Researcher: The target is glycerophosphodiester phosphodiesterase from Thermoproteaceae.

Target sequence: MVLIIGHRGARCCAPENTIPSFKMAIEAGVDGIELDVHMTKDGEPVVIHDDTLDRTTTGSGYVKDHTTNELRNLDAGVKFDAKWRGVRIPTLDEVLKELGNKTSFVIELKHGSDVYPGIEEKVLNLVRKYNVRAKIVSFDFDALERVRQLDDSVELGLIFVGKARWFIDAARKLKAQWLQAEYTLINESDVNIAHESGLKIGAWTVNDVNIAVKLTRMGVDEVTTDNPSLIIGSLKYHK

Starting minibinder: GISPFNQELLAKVRAVVIAFFEKLLAVGGSVSSRQAADFQRKMAELMEDAELNAASEATNRRRFQELEDDLRRVQ

In silico complex, binder last:
Amino acid sequence: MVLIIGHRGARCCAPENTIPSFKMAIEAGVDGIELDVHMTKDGEPVVIHDDTLDRTTTGSGYVKDHTTNELRNLDAGVKFDAKWRGVRIPTLDEVLKELGNKTSFVIELKHGSDVYPGIEEKVLNLVRKYNVRAKIVSFDFDALERVRQLDDSVELGLIFVGKARWFIDAARKLKAQWLQAEYTLINESDVNIAHESGLKIGAWTVNDVNIAVKLTRMGVDEVTTDNPSLIIGSLKYHK
Amino acid sequence: GISPFNQELLAKVRAVVIAFFEKLLAVGGSVSSRQAADFQRKMAELMEDAELNAASEATNRRRFQELEDDLRRVQ
């Protein structure tokens, strides 16, 4: 059956990329959670989507220009809804310590060592420290190459917008297991090409029930959604 | 739901994606290049914001122009 992944947790319903969002997705019964990683000025992997703090937190400016302690003073919940006031930007260490044995993780590197020196090794060390079931995904295939140079066995996924056939050779070079496709540009042919090449294919970001059902029938291996309760409930009904 | 402006924008963005990669591959470019990575990152952000109606029409129009400029620069 298709795997269901909570996008930044349960982004529909709790502040994205926060522990409450991840807990809500786990309670809904996801197969894993997806989260986004940047790094602080002092070298700490932190969980947040944007390069900057402004959209989702009370802070401003680039994540990379702030220390971990400076980020701890920010509110990452109040802009979503006032009832979430006091929710913090978590470090990856904090997320994996609390939740690493509760679900699997899709860990997106937003940038690699060109922007965040050493991030690949730091993320791998945390996955190992907490014995986490994880795959590392990115638009930055150089970052994925650095991950593979450091670890022969971790699952990798190439994130893309486009057609699966364009990325097969890149995936083979990286010894990756996954294609992570934006859903509107793929069809049954893309799923077949991925599978014929020994790859699994996931689709993101799918919030419409009918689209989730269609993708499942096409043979997509994973769906990433902002609303896991809705998508899980719908796929159980339509089995 | 997605605004009429953003619905049309998303269709145009998808067309530009196809054109970009077809042109890139025709000239012997690499899908692993920094050029392709930067294009895809900008594209994914625009698509997400358009699907959620999360950015202004002016912002999304500017971002789309950047994607079209990227397509023109493929050598």
């Amino acid at each position: 059956m298709v795997l269901i992944i909570g996008h930044r947790g349960a982004r529909c319903c709790a502040p994205e990329n926060t522990i409450p969002s991840f807990k809500m997705a786990i309670e809904a019964g996801v197969d894993g959670i997806e989260l986004d990683v940047h790094m602080t000025k002092d070298g700490e992997p932190v969980v947040i989507h944007d390069d900057t703090l402004d959209r989702t937190t009370t802070g401003s400016g680039y994540v990379k220009d702030h220390t971990t302690n400076e980020l701890r003073n920010l509110d990452a919940g109040v802009k979503f809804d006032a009832k979430w006031r006091g929710v913090r930007i978590p470090t990856l260490d904090e997320v994996l310590k609390e939740l690493g044995n509760k679900t699997s993780f899709v860990i997106e590197l937003k940038h690699g060592s060109d922007v965040y020196p050493g991030i690949e090794e730091k993320v791998l060390n945390l996955v190992r420290k907490y014995n986490v079931r994880a795959k590392i995904v990115s638009f930055d295939f150089d970052a994925l190459e650095r991950v593979r140079q450091l670890d022969d066995s971790v699952e990798l996924g190439l994130i893309f917008v486009g057609k699966a056939r364009w990325f097969i050779d890149a995936a083979r070079k990286l010894k990756a297991q996954w294609l992570q496709a934006e859903y509107t540009l793929i069809n049954e042919s893309d799923v077949n090409i991925a599978h014929e090449s020994g790859l699994k294919i996931g689709a993101w970001t799918v919030n419409d029930v009918n689209i989730a059902v269609k993708l499942t029938r096409m043979g997509v291996d994973e769906v990433t959604t902002d609303n896991p309760s809705l998508i899980i409930g719908s796929l159980k009904y339509h089995k | 739901g997605i605004s009429p402006f953003n619905q049309e924008l998303l269709a145009k963005v998808r067309a530009v994606v196809i054109a970009f990669f077809e042109k890139l591959l025709a000239v012997g470019g690499s899908v692993s290049s920094r050029q392709a990575a930067d294009f895809q990152r900008k594209m994914a952000e625009l698509m997400e914001d358009a699907e959620l109606n999360a950015a202004s029409e002016a912002t999304n129009r500017r971002r789309f122009q950047e994607l079209e400029d990227d397509l023109r620069r493929v050598q």

Modeller: Nothing here is measured, as the structures and all effects on binding are a model's predictions.

Researcher: What does I18V, in the binder's first helix, do?

Modeller: It is about level with the start by the score. Valine, one carbon shorter than isoleucine, still rests against the target's W166, while contacts elsewhere are both gained and lost. Either branched side chain seems adequate, and the start remains the best design so far.

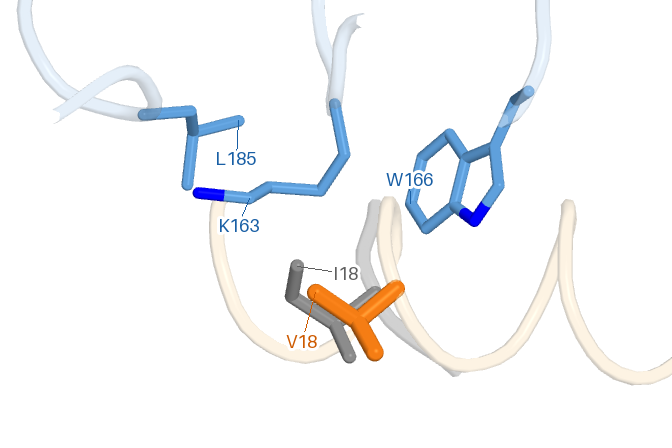
The I18V swap, with the old side chain in gray, the new one in orange and target residues K163, W166 and L185 in blue. Throughout, dashed lines are the polar contacts of just the one model drawn; the text follows the consensus of the predictions, so the two can differ.

Researcher: And L52D, in the second helix?

Modeller: The score is essentially unchanged, so leucine stays. It only grazes the target's R11, whereas aspartate forms a salt bridge with it. The cost of pulling water away from both charges may cancel the benefit of pairing them.

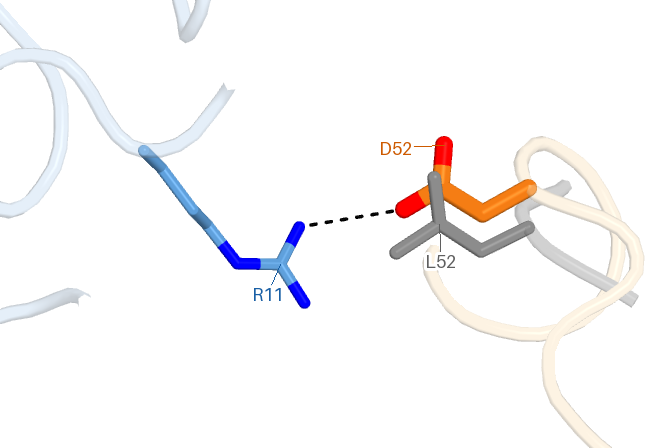
The L52D swap beside target residue R11.

Researcher: How does R41V, in the same helix, fare?

Modeller: This candidate is superior by the score and becomes the best design so far. Arginine lies against the target's H111, but valine meets its F139, and the binder's Q40 adds contact with target V161. A compact nonpolar group probably suits the phenylalanine ring better than a long, charged one.

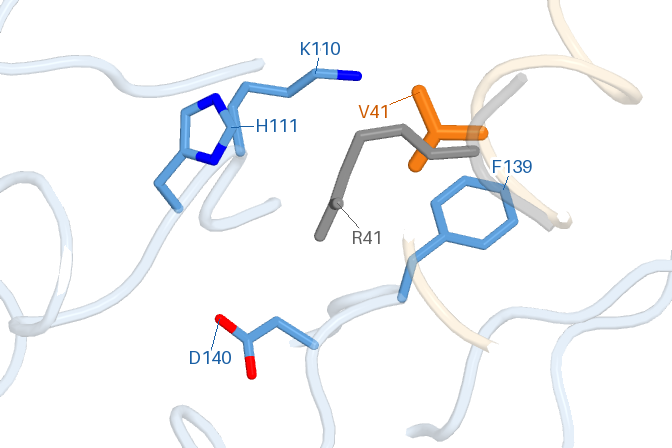
The R41V swap with target residues K110, H111, F139 and D140.

Researcher: With that carried forward, what about V17W in the first helix?

Modeller: It is far inferior by the score. Valine sits against the target's V161 and L185. Tryptophan keeps both, reaches G162, K163 and W166, and hydrogen bonds to the V161 backbone, while the binder's Q40 stops packing against V161. Despite the added contacts, the large ring may be too bulky for the helix to settle well.

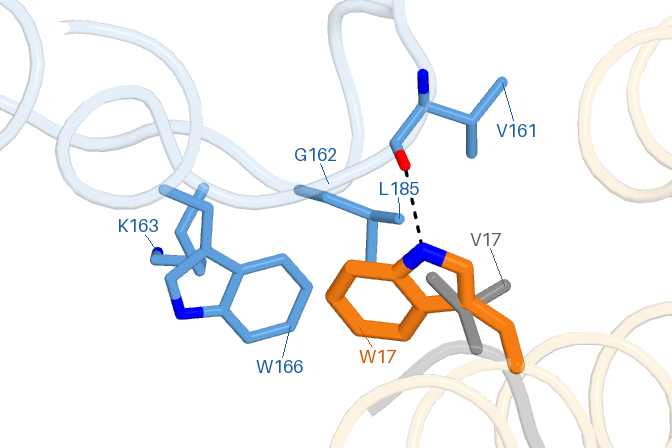
The V17W swap among target residues V161, G162, K163, W166 and L185.

Researcher: What happens with R14T, a turn earlier?

Modeller: By the score it is superior, so it joins R41V in the best design so far. Arginine touches the target's T184 and L185 and hydrogen bonds to T184; threonine keeps only L185. The binder's Q40 gains target F167, though it and the binder's M43 lose packing against V161. The contacts don't clearly explain the gain, but a short side chain may cost less to hold still than a flexible arginine.

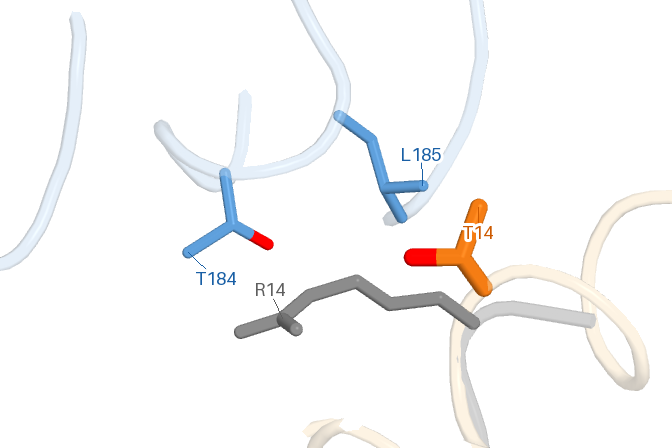
The R14T swap next to target residues T184 and L185.

Researcher: And V31Y, in the loop between the binder's helices?

Modeller: That candidate is inferior by the score and is set aside. Tyrosine touches the target's W166 and F167 just as valine does. However, the binder's L25 loses W166, and its Q40 trades F167 for V161, which suggests that the larger ring disturbs the packing around it.

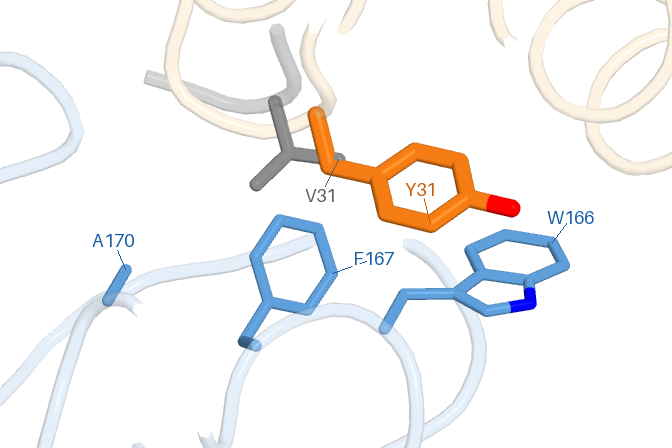
The V31Y swap with target residues W166, F167 and A170.

Researcher: What does V17Y do in the first helix?

Modeller: It comes out far inferior by the score. Tyrosine retains valine's target partners, V161 and L185, and the binder's L25 parts from target W166. That explains little, but with tryptophan also faring badly, the likely reading is that this position lacks room for a large aromatic ring.

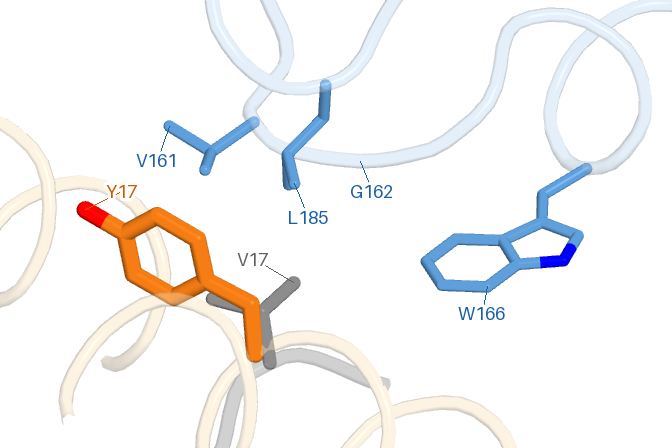
The V17Y swap among target residues V161, G162, W166 and L185.

Researcher: How about F21V, one turn further on?

Modeller: By the score, this is far inferior to the best design so far. Phenylalanine spans the target's W166 and F167, while valine reaches only W166. The binder's L25 and Q40 also lose touch with that pair, and new contacts elsewhere do not compensate. The ring probably fills a hydrophobic space that valine cannot.

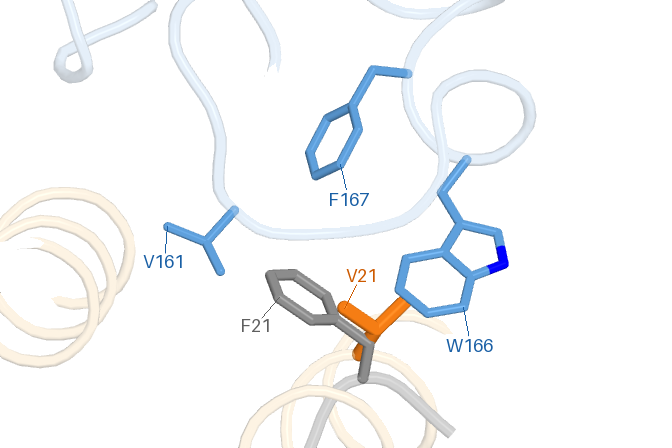
The F21V swap facing target residues V161, W166 and F167.

Researcher: And L25R, further along that helix?

Modeller: The two designs are roughly tied, and leucine stays. It leans on the target's W166, whereas arginine finds no lasting partner on the target. This contact therefore looks dispensable, and its loss alone is unlikely to explain the earlier setbacks.

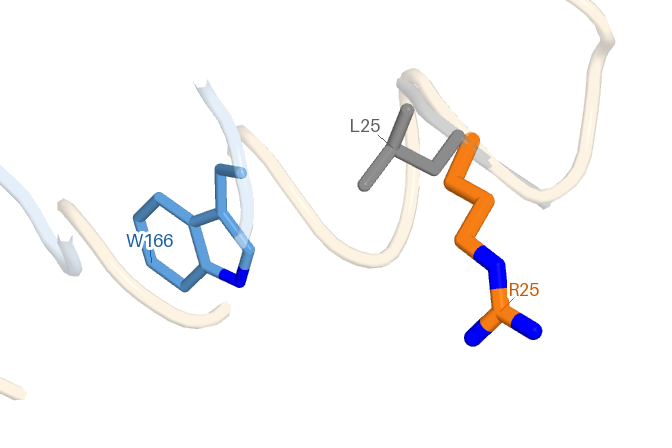
The L25R swap near target residue W166.

Researcher: What about V27S, late in the first helix?

Modeller: The score hardly moves, so the swap is not kept. Neither valine nor serine engages the target consistently, which probably explains why a polar group is tolerated. The binder's E51 picks up target Y183 with no evident benefit.

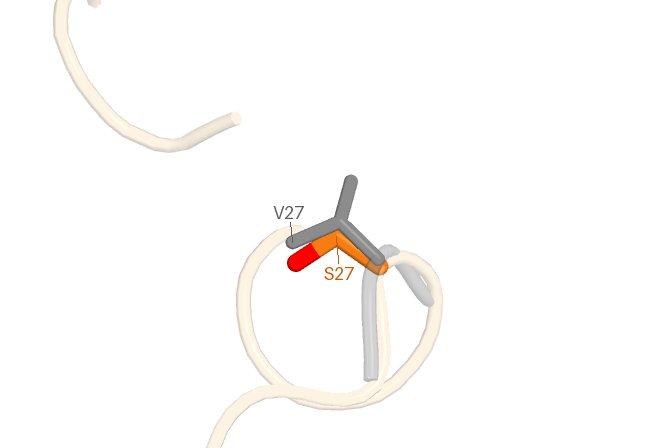
The V27S swap, with no target residue near enough to draw.

Researcher: How does M47H, in the second helix, compare?

Modeller: It is inferior by the score. Methionine lies against the target's E182, but histidine only brushes E182, Y183 and T184, although the binder's M43 regains target V161. A flexible chain seems to follow this surface better than a rigid, polar ring.

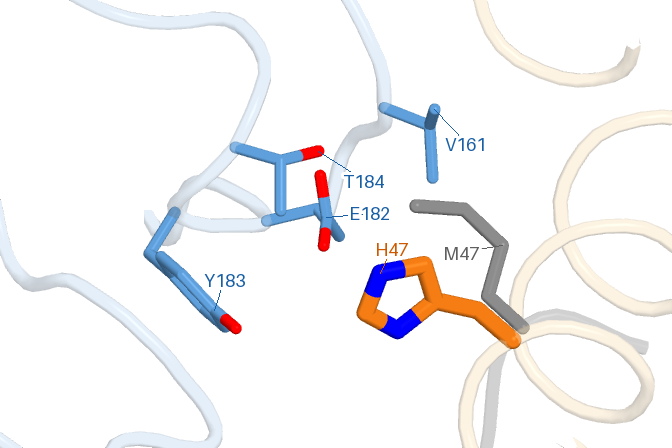
The M47H swap with target residues V161, E182, Y183 and T184.

Researcher: And Q40N, in the same helix?

Modeller: This candidate is on a par with the best design so far, which keeps its glutamine. That side chain nestles against the target's F139, F160 and F167 and hydrogen bonds to the backbone of V161. The shorter asparagine preserves the bond and the first two rings, and packs against V161 in place of F167. Either amide appears to serve.

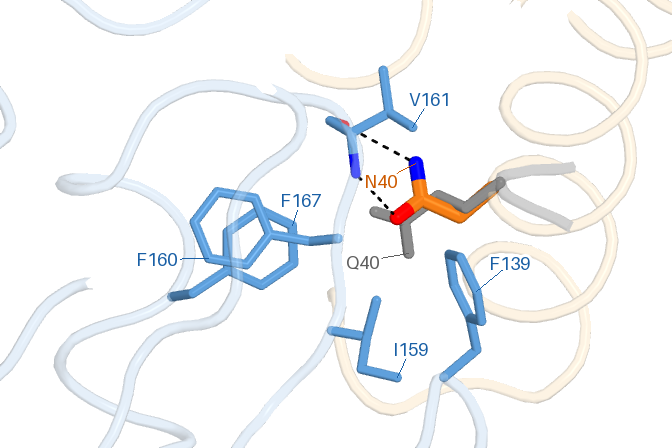
The Q40N swap among target residues F139, I159, F160, V161 and F167.

Researcher: What does Q40V do there?

Modeller: Valine is far inferior by the score. The prediction gives no reliable placement on the target, so its contacts are unknown. Its side chain cannot replace glutamine's hydrogen bond to the target's V161 backbone, which is a plausible cause.

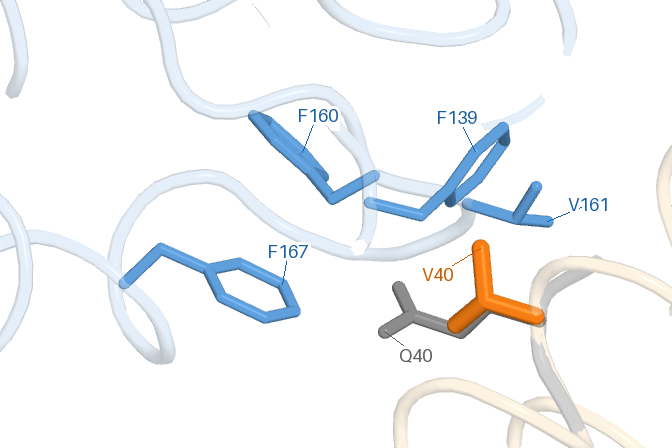
The Q40V swap laid onto the earlier design's pose, with target residues F139, F160, V161 and F167.

Researcher: And Q40K?

Modeller: It too is far inferior by the score, and how it would sit on the target is uncertain. Lysine can donate hydrogen bonds, but in glutamine's place it would bring a positive charge among the target's phenylalanines, where shedding water is probably costly.

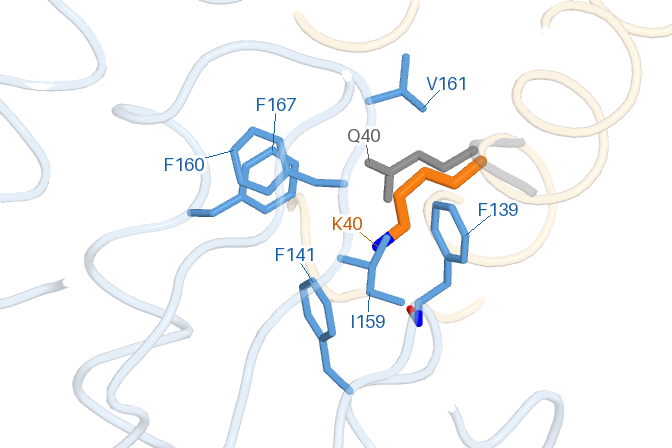
The Q40K swap overlaid on the earlier design's pose, near target residues F139, F141, F160, V161 and F167.

Researcher: What about Q40H?

Modeller: By the score, histidine is far inferior to glutamine. It touches the target's F139, F160, V161 and F167, yet the backbone hydrogen bond is gone, and the binder's R34 loses its salt bridge with target D140. Packing alone seems insufficient here, though the effects of the two losses cannot be separated.

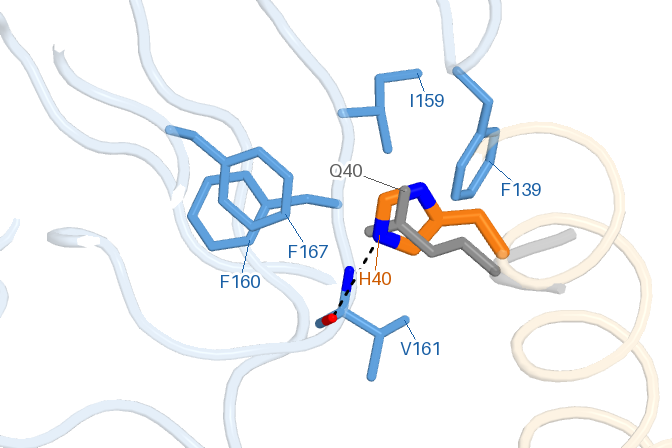
The Q40H swap with target residues F139, I159, F160, V161 and F167.

Researcher: How does S32L, in the binder's loop, turn out?

Modeller: The swap is inferior by the score. Serine skims the target's F141, D142 and A170, while leucine makes fuller contact with F141, A170 and K173. The added packing doesn't account for the result; perhaps a small polar residue better suits the loop's shape.

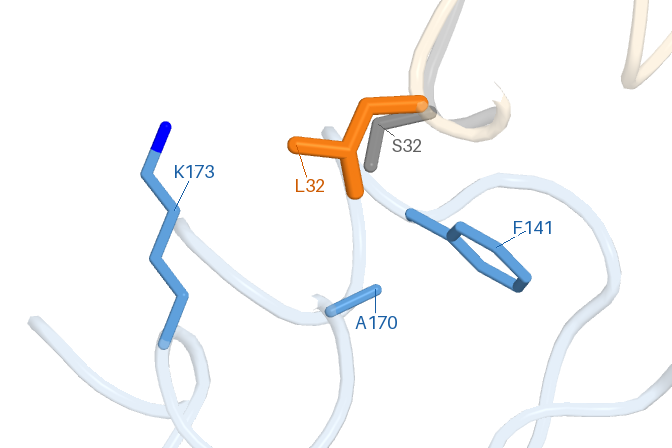
The S32L swap beside target residues F141, A170 and K173.

Researcher: And V41Y, in the second helix?

Modeller: That candidate is far inferior by the score, so valine stays. Tyrosine leaves the target's F139 for H111, the partner arginine has at this position. The binder's Q40 loses target F167 and its A44 loses W204, although its M43 and M47 gain V161. Both long side chains apparently overshoot the spot that valine fills.

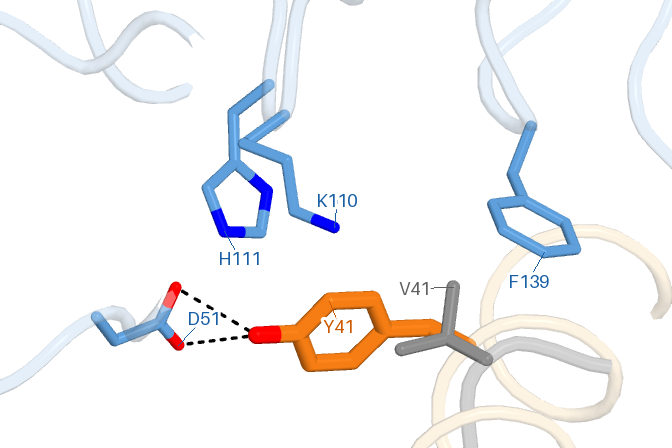
The V41Y swap with target residues D51, K110, H111 and F139.

Researcher: What happens with Q40W, next door?

Modeller: Tryptophan is far inferior by the score, with no dependable bound arrangement to inspect. It is probably too large for glutamine's space among the target's rings, and it lacks the amide shared by the two residues that do well here.

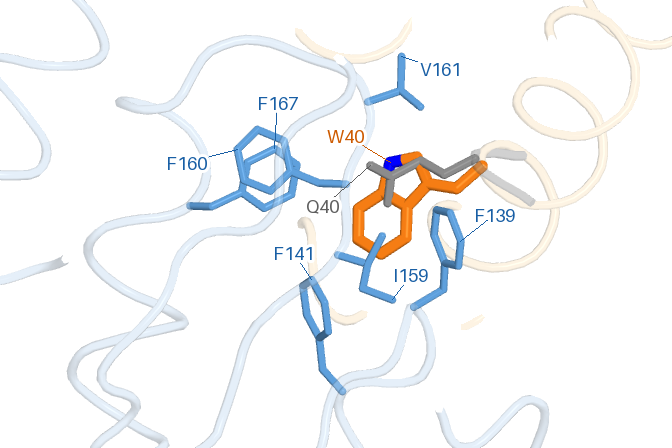
The Q40W swap placed on the earlier design's pose, among target residues F139, F141, F160, V161 and F167.

Researcher: Which design ranks highest overall?

Modeller: The one carrying R14T and R41V. It is far superior to the start by the score, and its interface is predicted with confidence.

Its sequence: GISPFNQELLAKVTAVVIAFFEKLLAVGGSVSSRQAADFQVKMAELMEDAELNAASEATNRRRFQELEDDLRRVQ

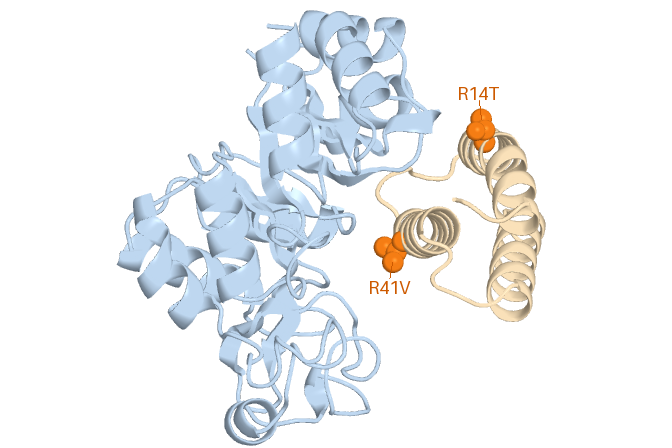
The whole final complex, with the target in pale blue, the binder in pale orange and the side chains changed by R14T and R41V as orange spheres.

Researcher: So what does this target want from a binder?

Modeller: The predictions favor closely fitted nonpolar packing around a hydrogen bond to the target's V161 backbone. An amide at binder position 40, glutamine or asparagine, supplies that bond. Around it, they favor phenylalanine at binder position 21 and valine at 31 against the target's W166 and F167. Compact, branched side chains suit binder positions 14, 17 and 41: threonine against target L185, valine against V161 and L185, and valine against F139, respectively. Flexible methionine is preferred at 47 and small serine at 32.

The binder's R34 pairs with target D114 and D140, and its E48 with R8 and R11, though no candidate swaps either. The predictions argue against large rings at binder positions 17, 31 and 41, shrinking 21, or giving up the amide at 40. Extra contacts or another salt bridge do not by themselves improve predicted binding.